The target is a GNAT family N-acetyltransferase from Micrococcales.

Target sequence: MSSKRDAQPTLHGPLVTLRDPSADDLTPLRRILSEPEVAEWWVGYDEARTRDEFIAHPDVTRVIEVERRTVGVLCVFRADDPEYPTTVMHIFISTASRGRRIGEEALALAIAHEFAAGVSRVTLDPNVHNVGAIRSYERLGFARVGVLRDYQVRPGGGLQDGLLMDLTRSDYPDGPPMPPREA

Starting minibinder sequence: MSISRLIEILKELNAAPSSPAISQLKLKGIHLLSLMMKGTATEEEFEEFEREYREVMKKKREAAQ

Modelled complex:
Amino acid sequence: MSSKRDAQPTLHGPLVTLRDPSADDLTPLRRILSEPEVAEWWVGYDEARTRDEFIAHPDVTRVIEVERRTVGVLCVFRADDPEYPTTVMHIFISTASRGRRIGEEALALAIAHEFAAGVSRVTLDPNVHNVGAIRSYERLGFARVGVLRDYQVRPGGGLQDGLLMDLTRSDYPDGPPMPPREA
Amino acid sequence: MSISRLIEILKELNAAPSSPAISQLKLKGIHLLSLMMKGTATEEEFEEFEREYREVMKKKREAAQ
């Protein structure tokens, strides 16, 4: 197959650059995925899985870069369908980047790009216990849609619920606002 | 069962002319991708999705003749 689906452009915000992954991102992403507060929600990422999910697919994976350092990943899975113009997103950020609203800026950039491309709805599905992430998503304007029962495998086994959240172009025609720099 | 194989299927569906069957497969595939990332996708779910994909693409190929 020679046809390349629309490659995502590099996007630039005040602090965040969203760019394609490269082989050089494997080492820092593995380090980030080993952080306890990331591994709690992103379970079972060895080198092969990290490469397969986050390096091999530049058409759906954005590396989150701040000050020329890899600090996380934003996955963007667009249906690209006129009947169901929806995008699903998944995100993780290094613990060291907390307190700077890096994840919120990354999401705001990507959602604005998706809405400009004709997507009408973006969804996230955090674990119900990831209250910090849920609060960040609510600050951006995501609404709670409903609980996804037995949605995610726990570290050590068992299941936990997810929370389906969405954000629509009807409510945010130009995407959610960029996070403010001053609290 | 492989996230890479699922992503390749989704790319092929995105390149195909839209139809109700294609649209439903895209939604099912994106949902399955999320389940795979959460560790809750079963091999049976993946195999059923892949079988449905092959049937839809076979029918579109036959209808184009």

All structures and binding effects described here are computed predictions that experiments would have to confirm.

## Mutant 1: S34G

S34G, in the binder's second helix, gives a large predicted loss. Ser34 hydrogen-bonds to the target's His90, whereas the mutant cannot be placed reliably on the target. Glycine removes the hydroxyl and tends to destabilize helices, and either effect could matter. The starting design remains the parent sequence.

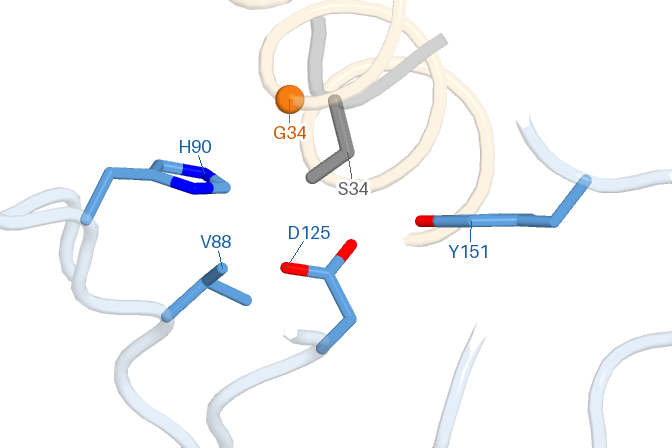
S34G near target Val88, His90, Asp125 and Tyr151, with the old side chain gray, the new one orange and target residues blue. These views use one predicted model apiece and draw its polar contacts as dashes; the text counts only contacts that most of the models share.

## Mutant 2: S2P and I30E

With S2P and I30E together, predicted binding is much weaker, and both are dropped. Binder Ser2 has no stable target contact, while Ile30, in the second helix, rests against target Ala79 and Val88. No convincing complex emerges. A charge on this nonpolar patch is the likelier problem, although the proline may contribute.

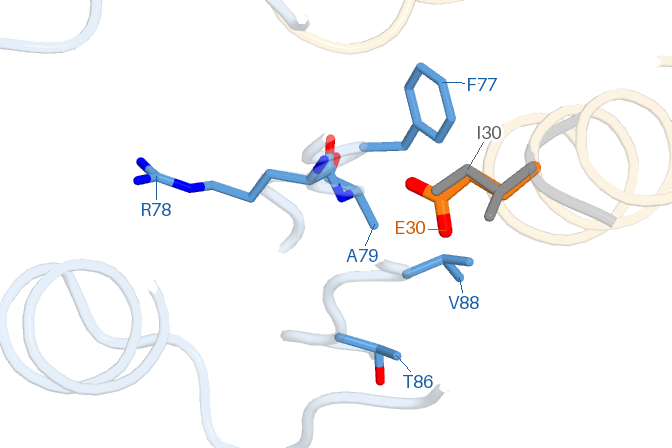
I30E, overlaid on the parent's pose, near target Phe77, Ala79 and Val88.

## Mutant 3: T40S

T40S improves the modelled interface and joins the parent sequence. Serine at this binder loop position keeps threonine's hydrogen bond to the backbone of target Tyr151 but gives up the packing against Tyr151 and Gln152. Binder Met37 also gains contact with target Cys75. Removing the methyl group may let the neighboring helix settle more comfortably.

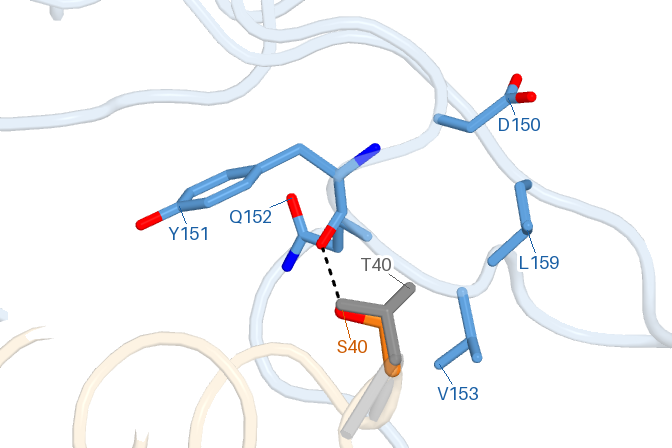
T40S beside target Tyr151, Gln152 and Val153.

## Mutant 4: L35F

L35F sharply decreases predicted affinity, so leucine stays. Both side chains lie against target Tyr151. Farther along the second helix, binder Met36 loses its backbone hydrogen bond to target Arg49 and Met37 leaves target Cys75, although the first helix gains contacts. The bulky ring may displace the second helix, but the contacts do not fully explain so large a loss.

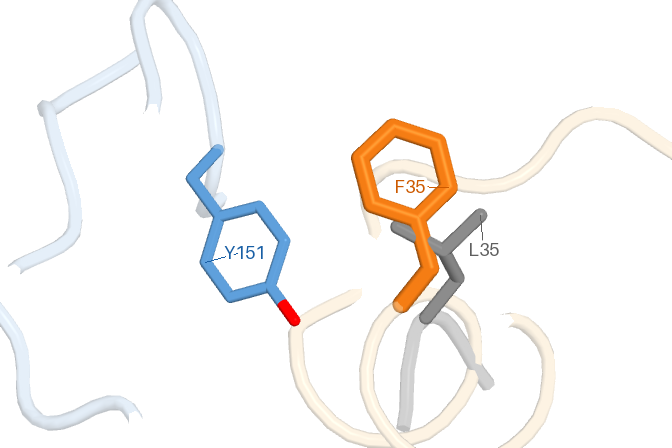
L35F beside target Tyr151.

## Mutant 5: S18D

After S18D, the modelled interface deteriorates severely, and the parent is kept. Ser18, in the loop between the binder's first two helices, touches target Pro82. The mutant has no dependable binding position. Repulsion is a plausible cause, since the new carboxylate would approach a target loop carrying Asp80 and Asp81.

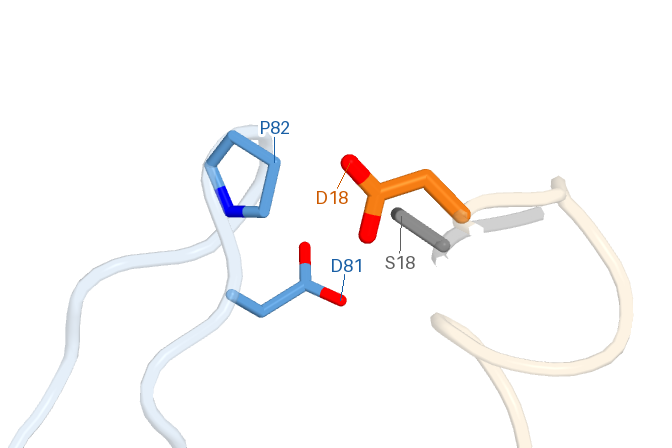
S18D near target Asp81 and Pro82.

## Mutant 6: M37V and K38R

Combining M37V with K38R produces a large predicted loss, and neither is retained. At the end of the binder's second helix, Met37 contacts target Cys75, Phe77 and His90, while Lys38 forms a salt bridge with target Asp125. The mutant's placement is uncertain. Arginine preserves the charge, so suspicion falls on valine, which is shorter than methionine and less suited to a helix.

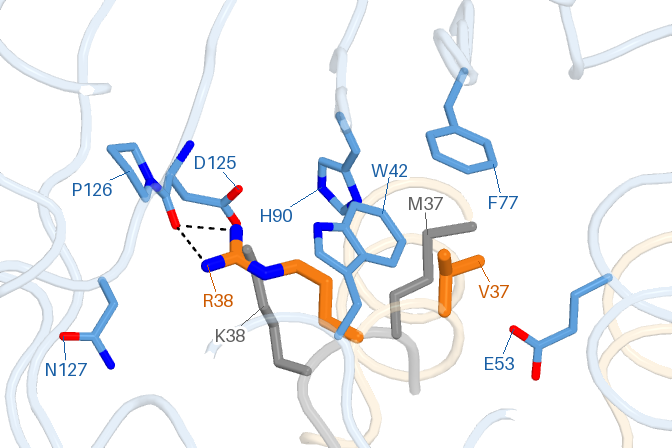
M37V and K38R among target Trp42, Phe77, His90 and Asp125.

## Mutant 7: K11P and K38L

K11P with K38L makes predicted binding far weaker, leaving the parent unchanged. Binder Lys11, in the first helix, pairs with target Asp59, as Lys38 does with target Asp125. No reliable complex is found. Both charges disappear and proline can disrupt a helix, so the loss cannot be assigned to one substitution.

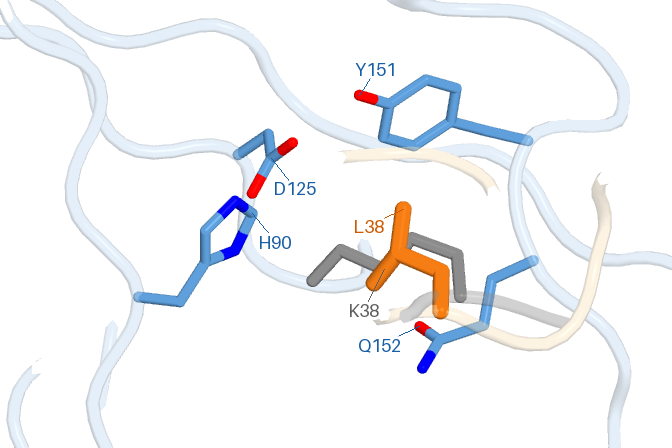
K38L, superimposed on the parent's pose, near target Asp125, Tyr151 and Gln152.

## Mutant 8: I3F

I3F increases predicted affinity and is carried forward. Near the start of the binder's first helix, Ile3 packs only against target Glu53, whereas phenylalanine also reaches His57 and Phe77. Binder Ile7 gains contact with target Val60 as well. The broad ring probably covers surface that isoleucine leaves open.

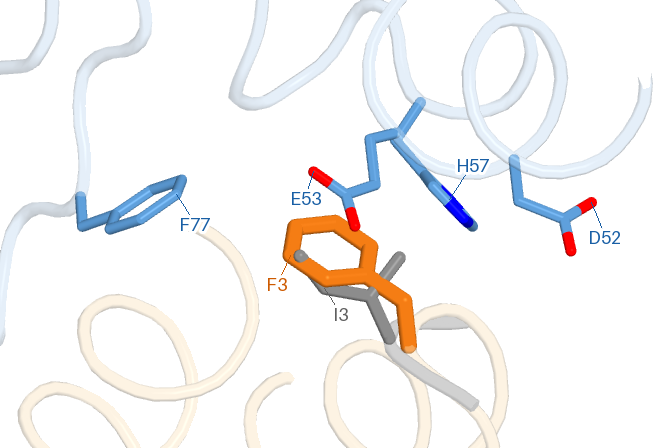
I3F among target Glu53, His57 and Phe77.

## Mutant 9: K11V and K38E

For K11V with K38E, predicted affinity decreases steeply, and the pair is discarded. The model cannot settle on a bound arrangement. Valine cannot reproduce the binder's salt bridge to target Asp59, and glutamate would present a negative charge to target Asp125. Either change could account for the result.

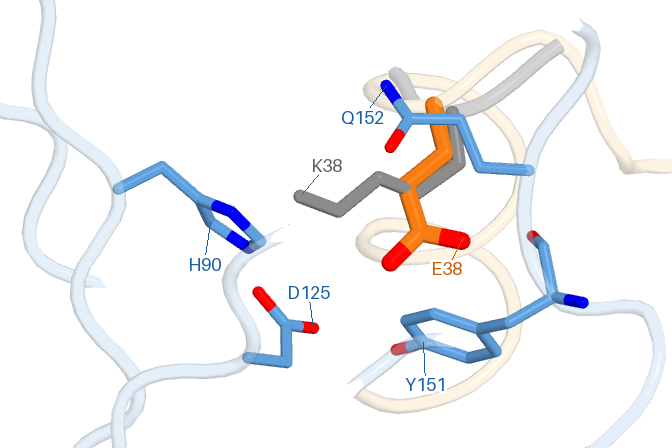
K38E, laid over the parent's pose, near target Asp125, Tyr151 and Gln152.

## Mutant 10: L27W and K38E

L27W and K38E together bring a large predicted loss and are not adopted. In the binder's second helix, tryptophan keeps Leu27's contact with target Tyr84 and adds Ala79 and Thr86, while binder Lys26 loses its salt bridge to target Asp81.

Binder Glu38 still packs against target Tyr151 and Gln152, but it lacks lysine's hydrogen bonds to the target backbone and sits close to the like-charged Asp125. That repulsion is a likely cause, though tryptophan may share responsibility.

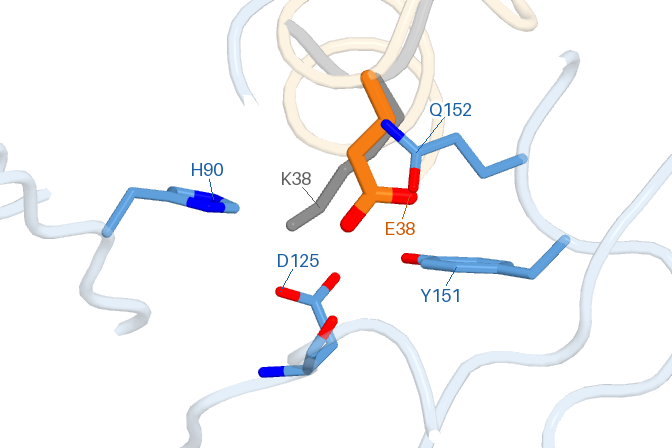
K38E beside target Asp125, Tyr151 and Gln152.

## Mutant 11: K38R

K38R alone leaves predicted binding about the same, and the parent keeps lysine. Arginine preserves the salt bridge to target Asp125, the hydrogen bonds to the backbones of Asp125 and Val153, and the packing on Tyr151 and Gln152. A long, positive side chain appears to be what matters. This also points to M37V as the main problem in mutant 6, although the parent has changed since then.

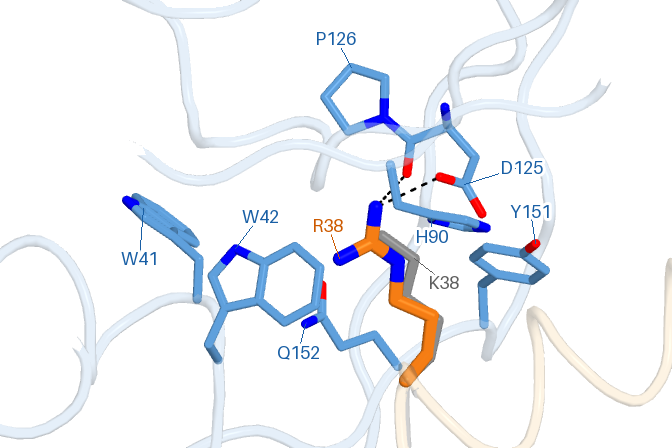
K38R near target Asp125, Tyr151 and Gln152.

## Mutant 12: S34G

When S34G is made in the current parent, the modelled interface deteriorates, though less than in mutant 1. Glycine only grazes target His90, Asp125 and Tyr151, and the hydrogen bond to His90 is gone. Binder Phe3 and Met37 leave target Phe77, and binder Lys38 loses its bond to the Asp125 backbone, despite some new first-helix contacts. Serine stays and seems to help position its neighbors.

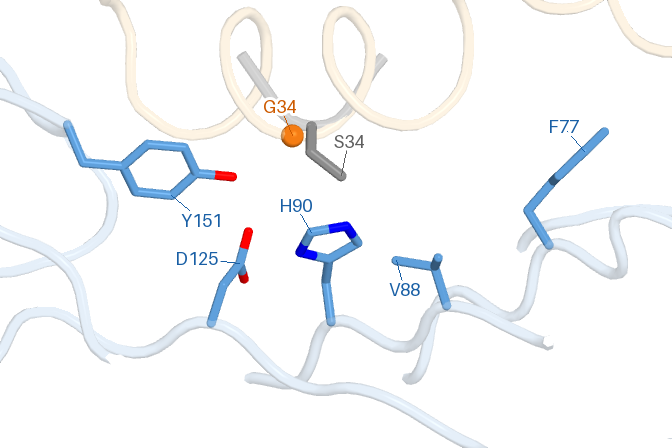
S34G near target Phe77, His90, Asp125 and Tyr151.

## Mutant 13: F3H and N14D

Pairing F3H with N14D greatly weakens predicted binding, so neither goes forward. In the binder's first helix, Phe3 packs against target Glu53, His57 and Phe77, while Asn14 lightly brushes target Arg78, Ala79 and Asp80. The mutant yields no trustworthy complex. Histidine is smaller and more polar, and aspartate adds negative charge near an acidic loop, but their effects cannot be separated.

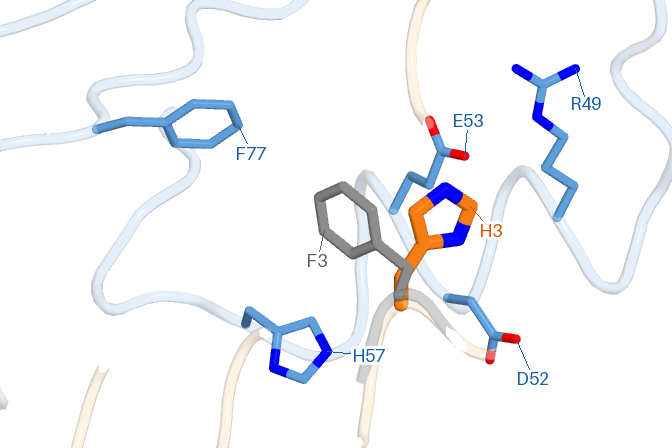
F3H, overlaid on the parent's pose, near target Glu53, His57 and Phe77.

## Mutant 14: K26V

K26V causes no clear change in predicted affinity and is not kept. Lys26, in the binder's second helix, forms a salt bridge with target Asp81 and hydrogen-bonds to the Asp80 backbone. Valine packs against target Ala79 instead, and binder Ser23 and Leu27 lose contacts too. The salt bridge may contribute little, as often happens when charges remain exposed to water.

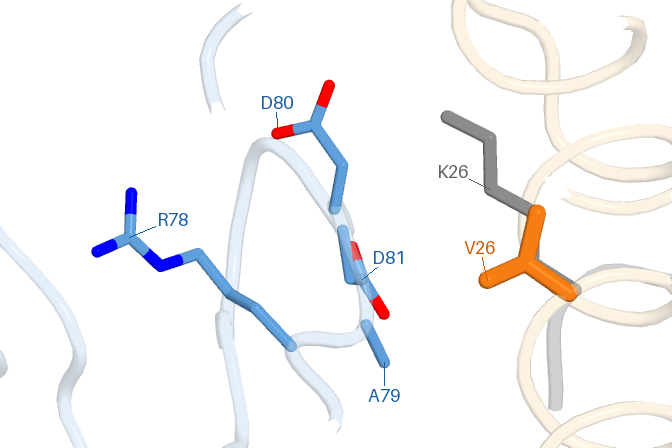
K26V beside target Ala79, Asp80 and Asp81.

## Mutant 15: K26H

With K26H, predicted binding is essentially unchanged, and lysine remains. Like valine, histidine exchanges the interactions with target Asp80 and Asp81 for packing against Ala79. Such different replacements suggest a tolerant position, and show that salt bridges need not be equally valuable.

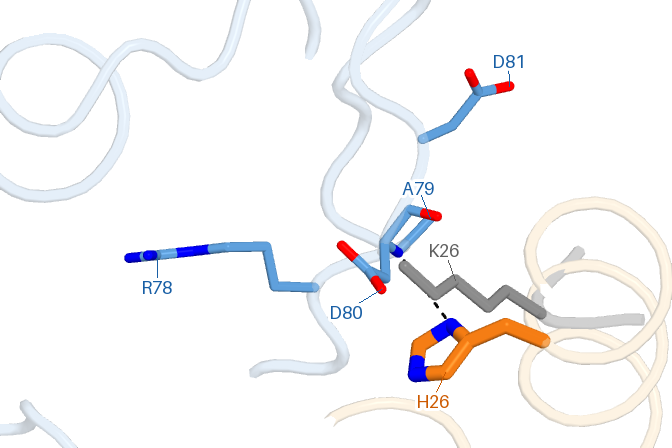
K26H beside target Ala79, Asp80 and Asp81.

## Mutant 16: S19D and M37F

S19D with M37F gives a predicted gain, and both enter the parent sequence. Binder loop position 19 has no lasting target contact before or after. Phe37 keeps methionine's packing against target Trp42, Phe54, Cys75 and His90 and adds Glu53, but loses Phe77 and the backbone hydrogen bonds to Tyr45 and Arg49. Binder Leu10 now contacts target Phe77, while Phe3 no longer does.

A rigid ring plausibly fills this largely aromatic pocket well. However, neither substitution is tested alone, so the credit remains uncertain.

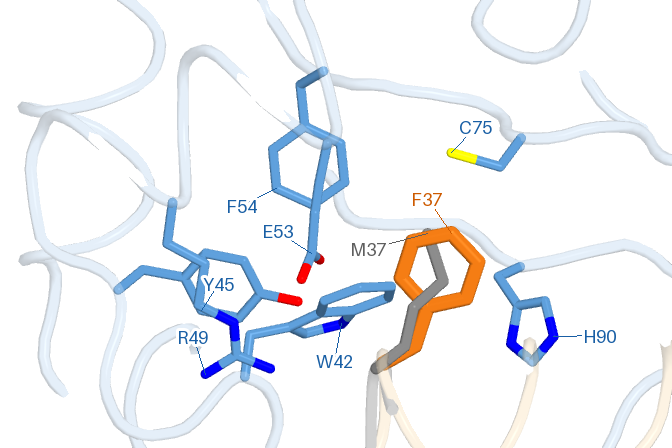
M37F among target Trp42, Glu53, Phe54, Cys75 and His90.

## Mutant 17: F3I and L33H

Under F3I and L33H, predicted affinity decreases markedly, and both are rejected. Binder Ile3 touches target Asp52 and Glu53 but misses His57, and binder Ile7 leaves target Val60. In the second helix, histidine fails to maintain Leu33's packing against target Phe77. Reversing the favorable I3F probably explains part of the loss, and the more polar residue at 33 may add to it.

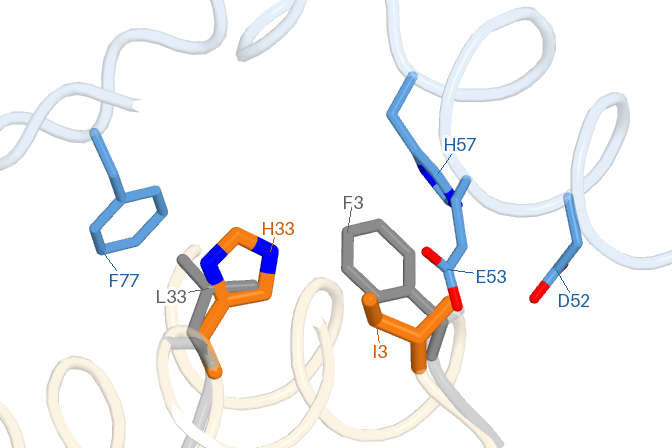
F3I and L33H near target Asp52, Glu53, His57 and Phe77.

## The resulting design

Mutant 16 is the best design overall, carrying I3F, S19D, M37F and T40S. Its interface is modelled with confidence, and its predicted binding is much stronger than that of the starting design.

Final sequence: MSFSRLIEILKELNAAPSDPAISQLKLKGIHLLSLMFKGSATEEEFEEFEREYREVMKKKREAAQ

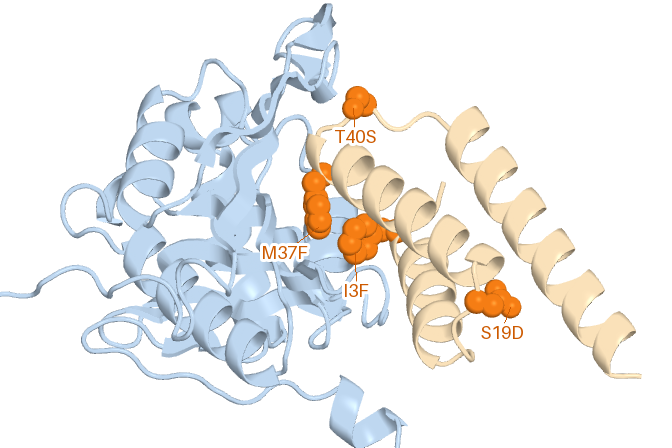
The final complex, with the target pale blue, the binder pale orange and side chains that differ from the start as orange spheres.

## What this target wants

The predictions favor a nonpolar core made largely by the binder's second helix. Position 37 suits a large hydrophobic side chain, phenylalanine or methionine, in the pocket around target Trp42, Phe54, Cys75 and His90. Binder Ile30 and Leu33 cover the patch around target Phe77, and Leu35 suits target Tyr151 better than phenylalanine does. On the first helix, phenylalanine is preferred at position 3, against target Glu53 and His57.

Among polar contacts, the models favor lysine or arginine at 38 for target Asp125, serine at 34 for target His90, and serine over threonine at 40 for the target's Tyr151 backbone. Binder Lys11 is reasonable to retain opposite target Asp59, though it is never changed alone. Position 26 tolerates varied side chains.

The predictions argue against glycine at 34, phenylalanine at 35 and aspartate at 18. Paired substitutions also suggest, less firmly, avoiding valine at 37, polar residues at 3, 30 and 33, proline in the first helix, loss of the positive charge at 38, and added negative charge facing the target's acidic loops.